Swaps in a minibinder against an archaeal metallopeptidase family protein

The target is a metallopeptidase family protein from Candidatus Bathyarchaeota archaeon.

Target sequence: MLNIYLQLPIGLGRCYLAEADNTCLKLTRPYESALHESNDFQDIFEIVKLSVKDYLGLERSGLTLHLRDLPVEVGAFHKIGTDIIVLNRRLIDIAVRVGASIAEIKALIFSVLLHEYLHSLGMYREEDVRLLTYKISRRLFGGDHPATILSRVGPWALLNQKSRNAI

Starting binder sequence: ELRRRLERKHRRFEAVLGADDGLTDEESAALARQYHVFFISGDSPGYPEDLPPEERRRILRQLAAAEEEEPDPAFETMSVADYAELVR

Predicted complex (target, then binder):
């Protein structure tokens, strides 16, 4: 009993196992609230960058987010050696036209930008990035949040009305 | 006005059709490796260098065109909600 309190002060105490204090839930709640209250695309990108810094301790400054039309099979791209991430504007257009809510559209943007931001940090393998986007999203939002679902099943699930109805 | 400007951007994208880029299949694959691309289709190979050569060249041309598009801050600073309303 006496050592339980001494075992909790490091990193895991208030953040992870704090009893009803819910420090890990506070971390989750701030991200869910931040995404909900985000306004423009850059706000969401800043949330992505903060989430990666919190989860991995990694960050990259100097990246510029651009919105451009890309083929519908592409969510985003980053060219090696540049400071640009390009988000597919057409992906958002499709989400709007199939009736996605603003919350679902923000979750889509978050999930796609998280994936591409991890690539910009040097994570080449798609399998590693997909797994990591799922783990980060689940940690930040819980298993039932649209961003977590999209990271597990892919953004196409939202764009396919049949799959969207299953969510 | 913003809606018409957005529609012009969409038309420019649709007009980007690949003529022969003058690259061998090997050079095209090497160029593709310079891009980290998030393919959202479940059937995609996951890497642009692994696409069939004609599809790879089309994708690369469209990515290059997107890189060269002039910035339009009106859309990039627009709220997600305002953008969604514009699209509706």
């Amino acid at each position: 009993m006496l050592n339980i309190y001494l075992q909790l002060p490091i990193g895991l105490g208030r953040c992870y196992l704090a009893e009803a204090d819910n420090t890990c839930l506070k971390l989750t709640r701030p991200y869910e609230s931040a995404l909900h209250e985000s306004n423009d695309f850059q706000d969401i990108f800043e949330i992505v960058k903060l989430s990666v810094k919190d989860y991995l301790g990694l960050e990259r400054s100097g990246l510029t987010l651009h919105l451009r039309d890309l083929p519908v099979e592409v969510g985003a791209f980053h060219k090696i050696g540049t400071d640009i991430i390009v988000l597919n504007r057409r992906l958002i257009d499709i989400a709007v036209r199939v009736g996605a809510s603003i919350a679902e559209i923000k979750a889509l943007i978050f999930s796609v930008l998280l994936h591409e931001y991890l690539h910009s940090l040097g994570m080449y393998r798609e399998e590693d990035v997909r797994l990591l986007t799922y783990k980060i999203s689940r940690r930040l939002f819980g298993g039932d949040h649209p961003a977590t679902i999209l990271s597990r099943v892919g953004p196409w699930a939202l764009l396919n009305q049949k799959s969207r109805n299953a969510i | 006005e913003l809606r018409r400007r957005l529609e012009r951007k969409h038309r420019r994208f649709e007009a980007v059709l690949g003529a022969d880029d003058g690259l061998t299949d090997e050079e095209s694959a090497a160029l593709a490796r310079q891009y980290h691309v998030f393919f959202i289709s479940g059937d995609s190979p996951g890497y642009p260098e692994d696409l069939p050569p004609e599809e790879r060249r089309r994708i690369l041309r469209q990515l290059a065109a997107a890189e060269e598009e002039e910035p339009d801050p009106a859309f990039e600073t627009m709220s997600v909600a305002d953008y969604a309303e514009l699209v509706r």

All structures and binding outcomes here are computational predictions, and none is measured.

(1) A84Q, in the binder's fifth helix, leaves predicted binding about the same. Ala84 only grazes target Val96, Ile102 and Ile105, whereas Gln84 rests against Val96 and Ile105 and hydrogen-bonds to the backbone of target Ala100. Binder Arg88 meanwhile loses Val96, which may offset the gain. The starting design remains the parent, the best design so far.

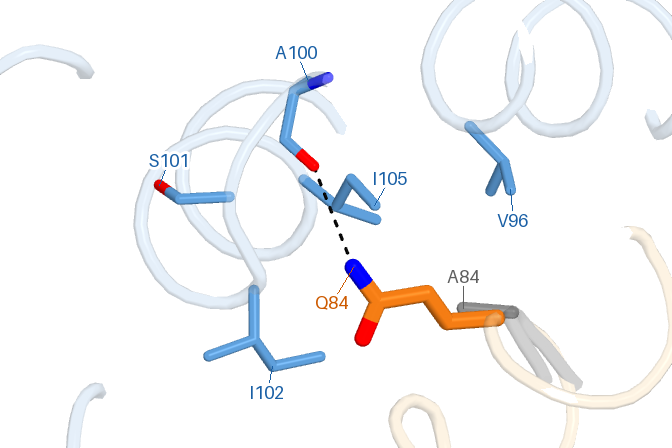
A84Q near target Val96, Ala100, Ile102 and Ile105, with the old side chain gray, the new one orange and target residues blue. Dashes in these pictures mark polar contacts in a single prediction; only those that persist from model to model count as bonds in the text.

(2) The mutant with Y35W, V37Y, I40F and V80Y ranks far lower and is dropped. The pose shifts: position 35, in the binder's strand, leaves target Phe77 and Lys79, position 37 leaves target Val74, and the backbone at 40 pairs with target His78 instead of Glu73. Tyr80 extends its reach in the pocket around target Phe41, but the strand has lost its original alignment. The added bulk probably does not fit, though no single swap can be blamed.

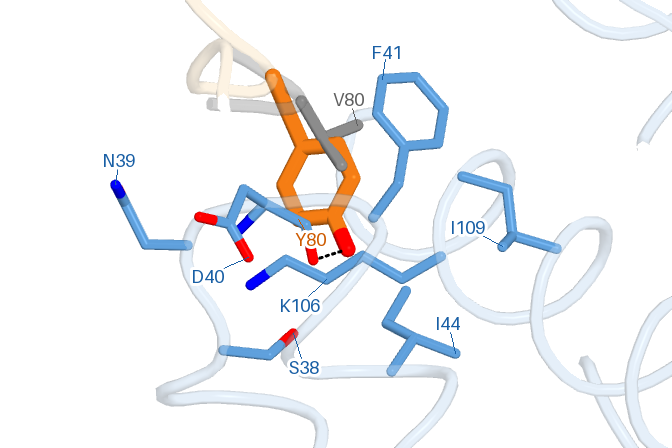
V80Y among target Asn39, Asp40, Phe41, Ile44, Lys106 and Ile109.

(3) Q62G, in the third helix, is predicted to improve binding, and this mutant becomes the parent. Gln62 lies against target Pro71, which glycine scarcely reaches. Elsewhere, binder Glu14 gains a salt bridge to target Arg90, binder His10 meets the same arginine and binder Ile59 reaches target Val74, while some peripheral contacts lapse. Removing the side chain may let the neighboring helices settle more favorably.

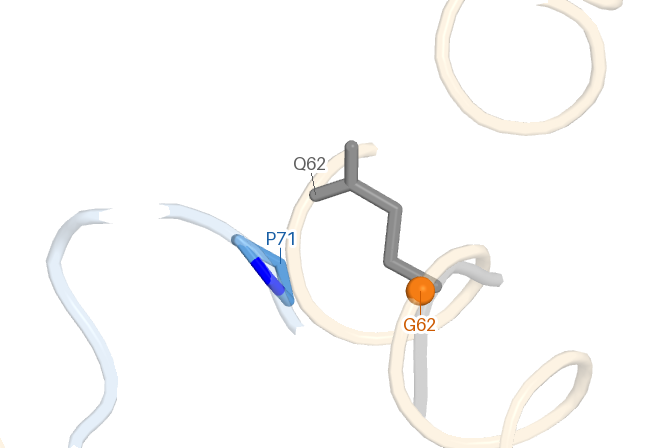
Q62G beside target Pro71.

(4) F38Y has a neutral predicted effect and is not kept. Both rings sit against target Val112, His115 and Pro155, and the strand retains its backbone bonds to target Gly75 and Ala76. Tyrosine adds contact and a hydrogen bond with target Glu116. The site appears to accept a hydroxyl without rewarding it.

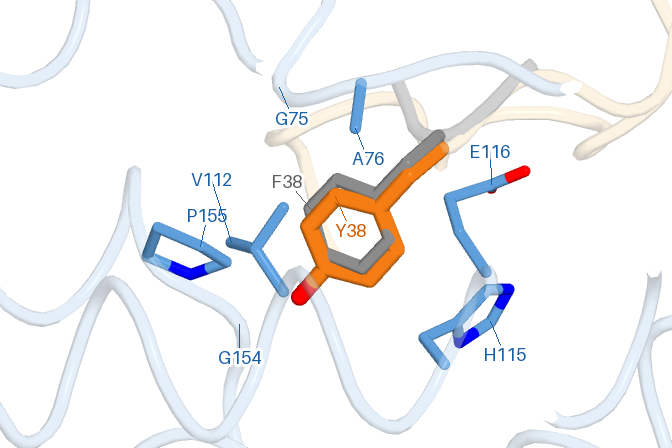
F38Y among target Val112, His115, Glu116 and Pro155.

(5) With H10R, in the first helix, the ranking is essentially unchanged and the parent stays. His10 hydrogen-bonds to target Asp69 and Asp93, and Arg10 forms salt bridges with both. It also brings positive charge close to target Arg89 and Arg90, so attraction and repulsion may roughly cancel in this mixed patch.

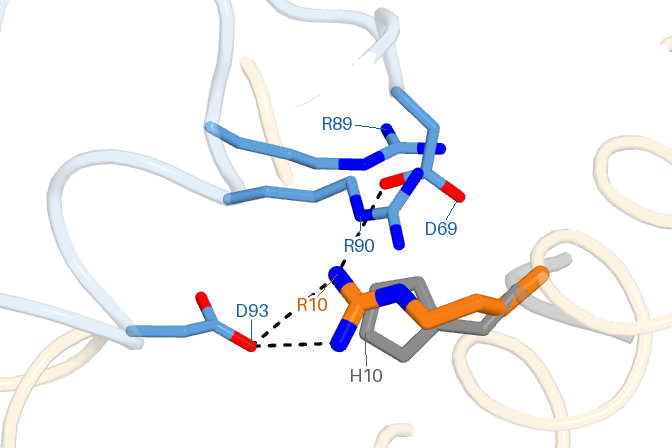
H10R among target Asp69, Arg89, Arg90 and Asp93.

(6) Together, E14Y, Y35F, L63Y and E69D are predicted to impair binding severely, and none is retained. Tyr14 cannot form the salt bridge that Glu14 makes with target Arg90. The shorter binder Asp69 keeps its salt bridge to target Arg89 but loses a backbone hydrogen bond involving target Arg68. Phe35 and Tyr63 both still touch target Phe77. The lost polar bonds are plausible causes, although the swaps are not separated.

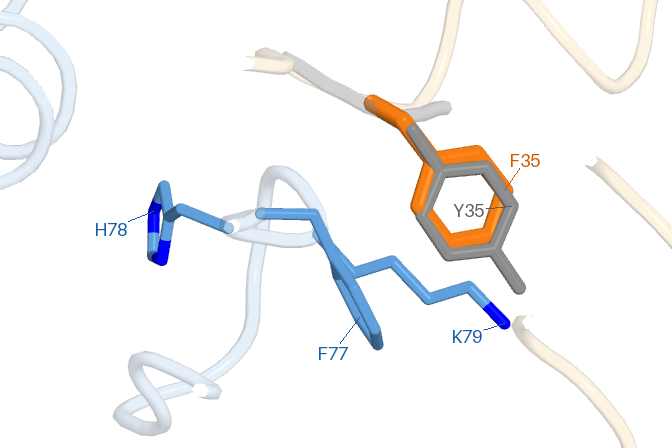
Y35F beside target Phe77, His78 and Lys79.

(7) The mutant combining Y35W, E55F, V80P and A84L ranks lower and is set aside. Trp35 stays against target Phe77 and Lys79, Phe55 replaces a like-charge approach to target Glu73 with direct contact, and Leu84 meets target Val96 and Ile105. Pro80 still sits by target Phe41 and Ile109, but it has no amide hydrogen, and the backbone bond to target Asn39 disappears. That loss, along with binder Ile59 leaving target Glu73 and Val74, may outweigh the added hydrophobic contact.

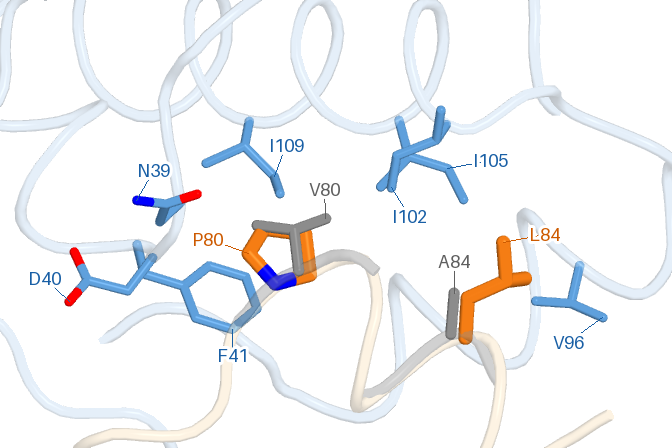
V80P and A84L near target Asn39, Phe41, Val96, Ile105 and Ile109.

(8) For Q34W, just before the binder's strand, the predicted effect is strongly negative, so Gln34 stays. Tryptophan preserves the backbone bond to target Ile80 and shifts side-chain contact from target Lys79 to Ile80. Farther away, binder His10 loses hydrogen bonds to target Asp69 and Asp93. The large ring may disturb how the binder seats, but the local contacts do not explain so large a drop.

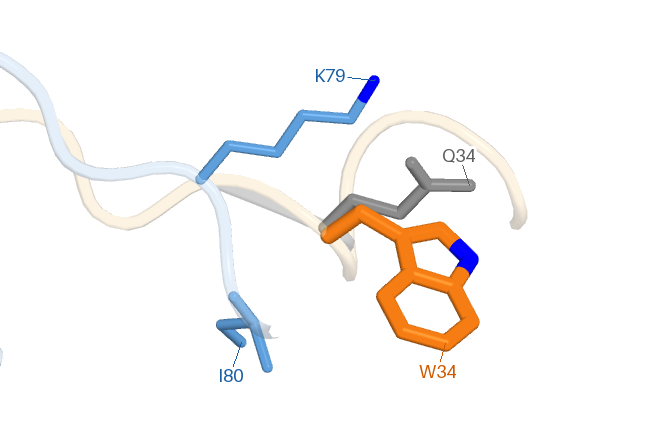
Q34W beside target Lys79 and Ile80.

(9) A81E makes no appreciable difference to predicted binding and is not adopted. Ala81, in the fifth helix, is only marginally in contact with target Ile102, and the longer glutamate leans on it. The carboxylate finds no charged partner, which may be why the extra contact brings no benefit.

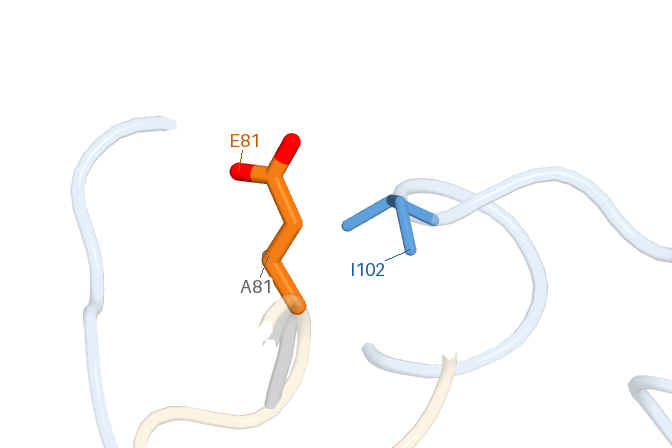
A81E beside target Ile102.

(10) The combination of H10R, F38Y, G46P and V80I ranks higher and becomes the parent. Arg10 again bridges target Asp69 and Asp93, and Tyr38 occupies the same site as phenylalanine. In the loop after the strand, Pro46 lies against target Glu126, which glycine hardly reaches, and binder Tyr47 moves its hydrogen bond from the backbone of target Tyr124 to that of Glu126. Ile80 keeps the backbone bond to target Asn39 and extends to target Ile44. Because H10R and F38Y are each neutral alone, a stiffer loop and a better-filled pocket are reasonable explanations, but the swaps may also act jointly.

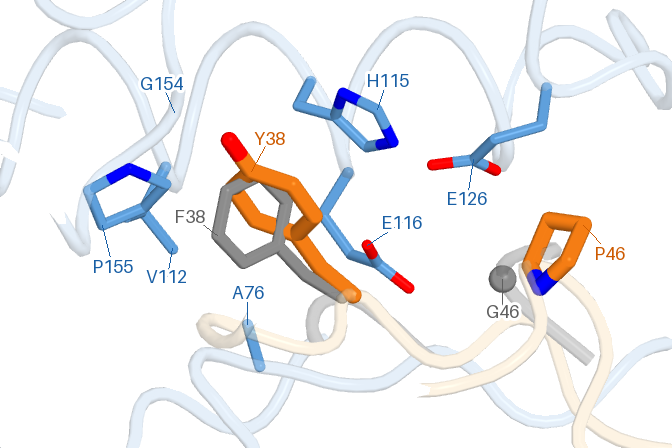
F38Y and G46P near target Val112, His115, Glu116, Glu126 and Pro155.

(11) R10S, S41N, L63V and V87L are together predicted to impair binding, and the parent is retained. Ser10 hydrogen-bonds to target Arg90 but gives up the salt bridges to target Asp69 and Asp93. Asn41 only skims the target, Val63 still meets target Phe77, and Leu87 keeps valine's contacts with target Asp93 and Val96. The likeliest cost is at position 10, where histidine and arginine both engage the aspartates and serine does not.

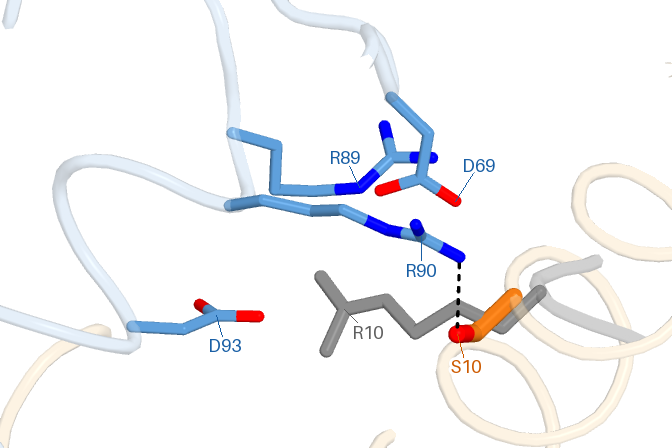
R10S among target Asp69, Arg89, Arg90 and Asp93.

(12) A mutant carrying I40E, I59L, A66P and F75M ranks far lower and is discarded. No reliable bound arrangement is predicted, so its contacts cannot be read. In the parent, Ile40 sits against target Glu73, Leu91 and Pro155, Ile59 against target Pro71 and Val74, and Ala66 against target Arg68 and Phe77, while Phe75 is peripheral. Glutamate at 40 would put negative charge in a largely hydrophobic site beside Glu73, and proline at 66 could distort the third helix. Either might contribute.

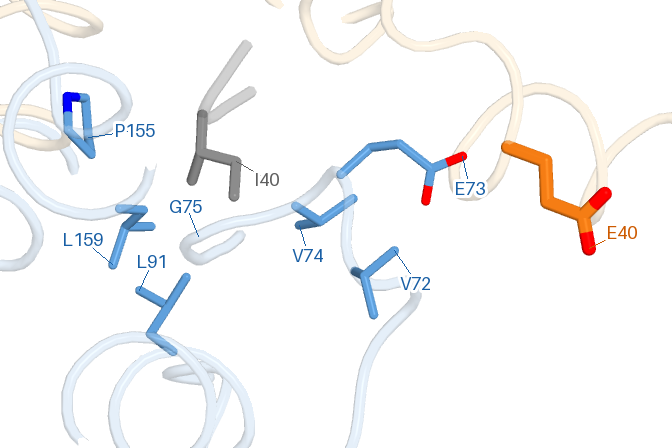
I40E, with the mutant laid onto the parent's pose, near target Glu73, Leu91 and Pro155.

(13) A66D alone has a large negative predicted effect and is not carried forward. Ala66 fits against target Arg68 and Phe77, whereas aspartate makes only glancing contact with target Arg68 and Asp69 and forms no salt bridge. Binder Glu67 also loses Phe77. A carboxylate is probably ill suited to this close fit between an aromatic ring and an acidic neighbor.

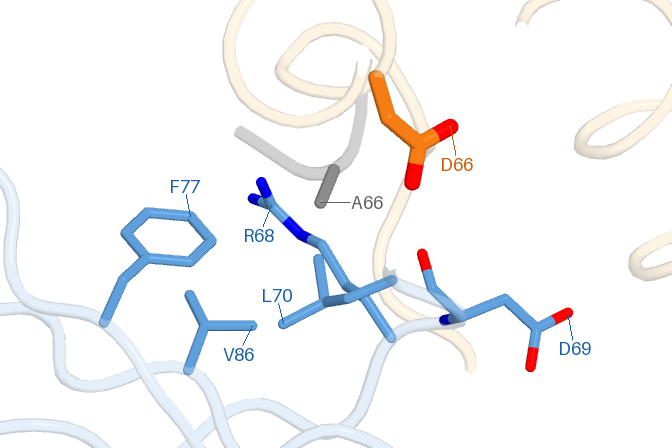
A66D near target Arg68, Asp69, Leu70 and Phe77.

(14) E67Q ranks level with the parent, which stands. Glu67, in the third helix, touches target Phe77 and forms a salt bridge with target Lys79. Gln67 gives up both and contacts target Ile84 instead, and binder Ala66 loses Phe77. The salt bridge thus seems dispensable, or else the new contact compensates for it.

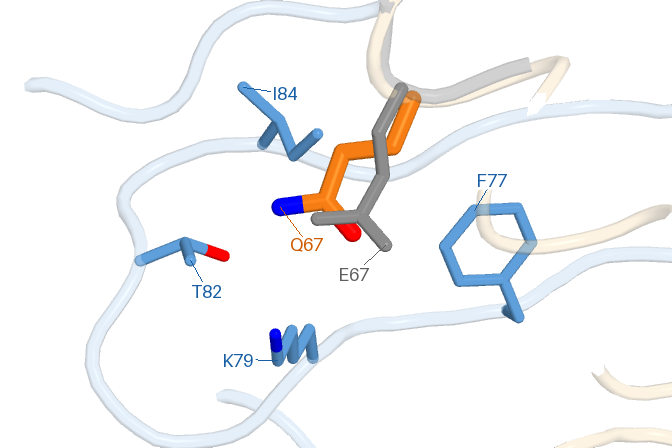
E67Q near target Phe77, Lys79 and Ile84.

(15) For R5L, I40P, L63I and A81E together, the predicted effect is negative, and the swaps are dropped. Position 5 has no stable target contact with either residue, Ile63 still touches target Phe77, and Glu81 meets target Ile102 as it does when introduced alone. Pro40 lies against target Glu73, Val74, Gly75, Pro155 and Trp156 but loses the backbone bonds to Glu73 and Trp156, which may loosen the end of the strand. Salt bridges from binder Glu67 to target Lys79 and from binder Glu69 to target Arg68 also disappear.

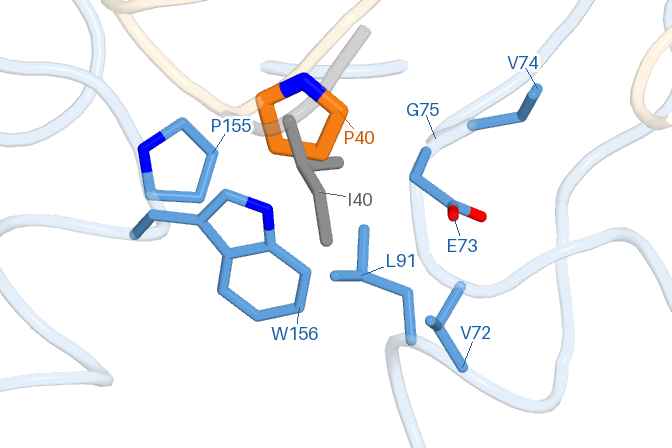
I40P among target Glu73, Val74, Gly75, Pro155 and Trp156.

(16) L63I by itself leaves predicted binding much as it is, and Leu63 is kept. Either side chain rests on target Phe77. The same salt bridges to target Lys79 and Arg68 vanish as in the preceding mutant, here without penalty. This strengthens the inference that I40P drives that mutant's decline, though it is not tested alone.

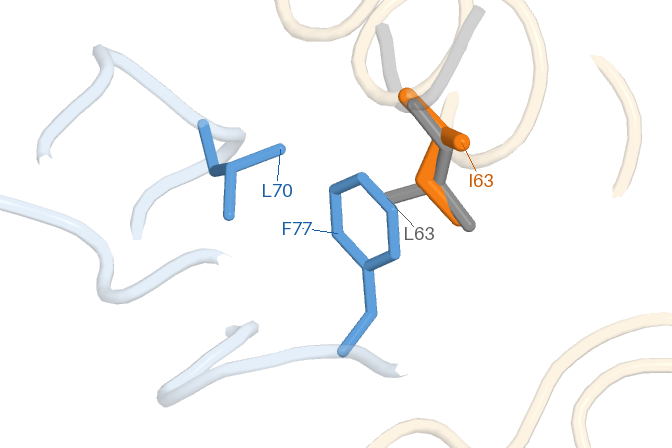
L63I beside target Leu70 and Phe77.

(17) P71Y, in the loop after the third helix, ranks about the same and is not taken up. Proline brushes target Arg68, and tyrosine brushes both Arg68 and target His66. Binder Glu76 gains contact with His66, while binder Pro46 loses target Glu126 and binder Glu69 loses its salt bridge to Arg68. Position 71 appears too peripheral for the ring to help.

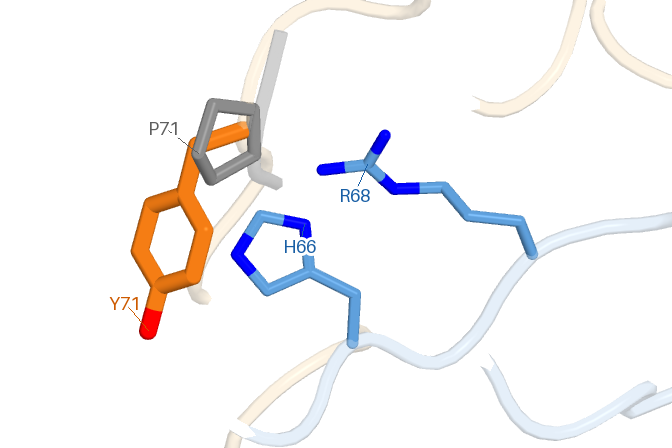
P71Y near target His66 and Arg68.

The best design is mutant 10, which carries H10R, F38Y, G46P, Q62G and V80I. It ranks higher than the starting design, and its interface is predicted with confidence.

Final binder sequence: ELRRRLERKRRRFEAVLGADDGLTDEESAALARQYHVYFISGDSPPYPEDLPPEERRRILRGLAAAEEEEPDPAFETMSIADYAELVR

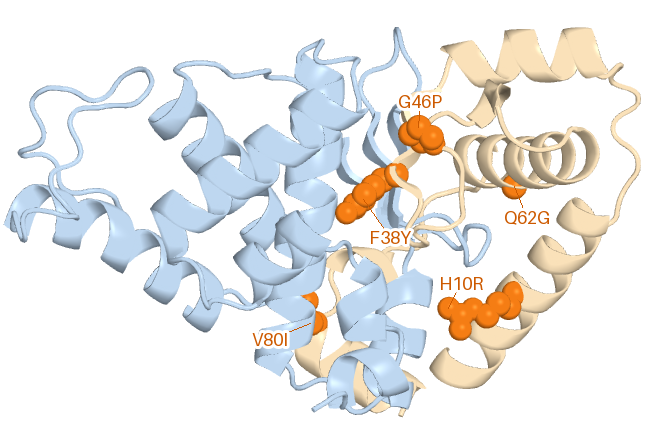
The final complex, with the target pale blue, the binder pale orange and side chains that differ from the start as orange spheres.

For this target, the predictions favor a binder whose residues 34 to 40 pair, backbone to backbone, with the target stretch from Glu73 to Ile80. Within that binder segment they favor glutamine over tryptophan at 34, phenylalanine or tyrosine at 38 against target Val112, His115 and Pro155, and a hydrophobic residue with a free backbone amide, such as isoleucine, at 40. A second anchor is valine or isoleucine at binder position 80, bonded to target Asn39 and seated by target Phe41 and Ile109.

Around these anchors, the favored designs have histidine or arginine at 10 to engage target Asp69 and Asp93, glutamate at 14 opposite target Arg90, and proline at 46 beside target Glu126. In the third helix they have glycine at 62, leucine or isoleucine at 63 against target Phe77, and a small uncharged residue at 66. The swaps tried alone at 67, 71, 81 and 84 matter little. The clearest things to avoid are aspartate at 66 and tryptophan at 34. On evidence from combined swaps only, the predictions also disfavor proline at 40 or 80, glutamate at 40, serine at 10 and several bulkier residues introduced along the strand at once.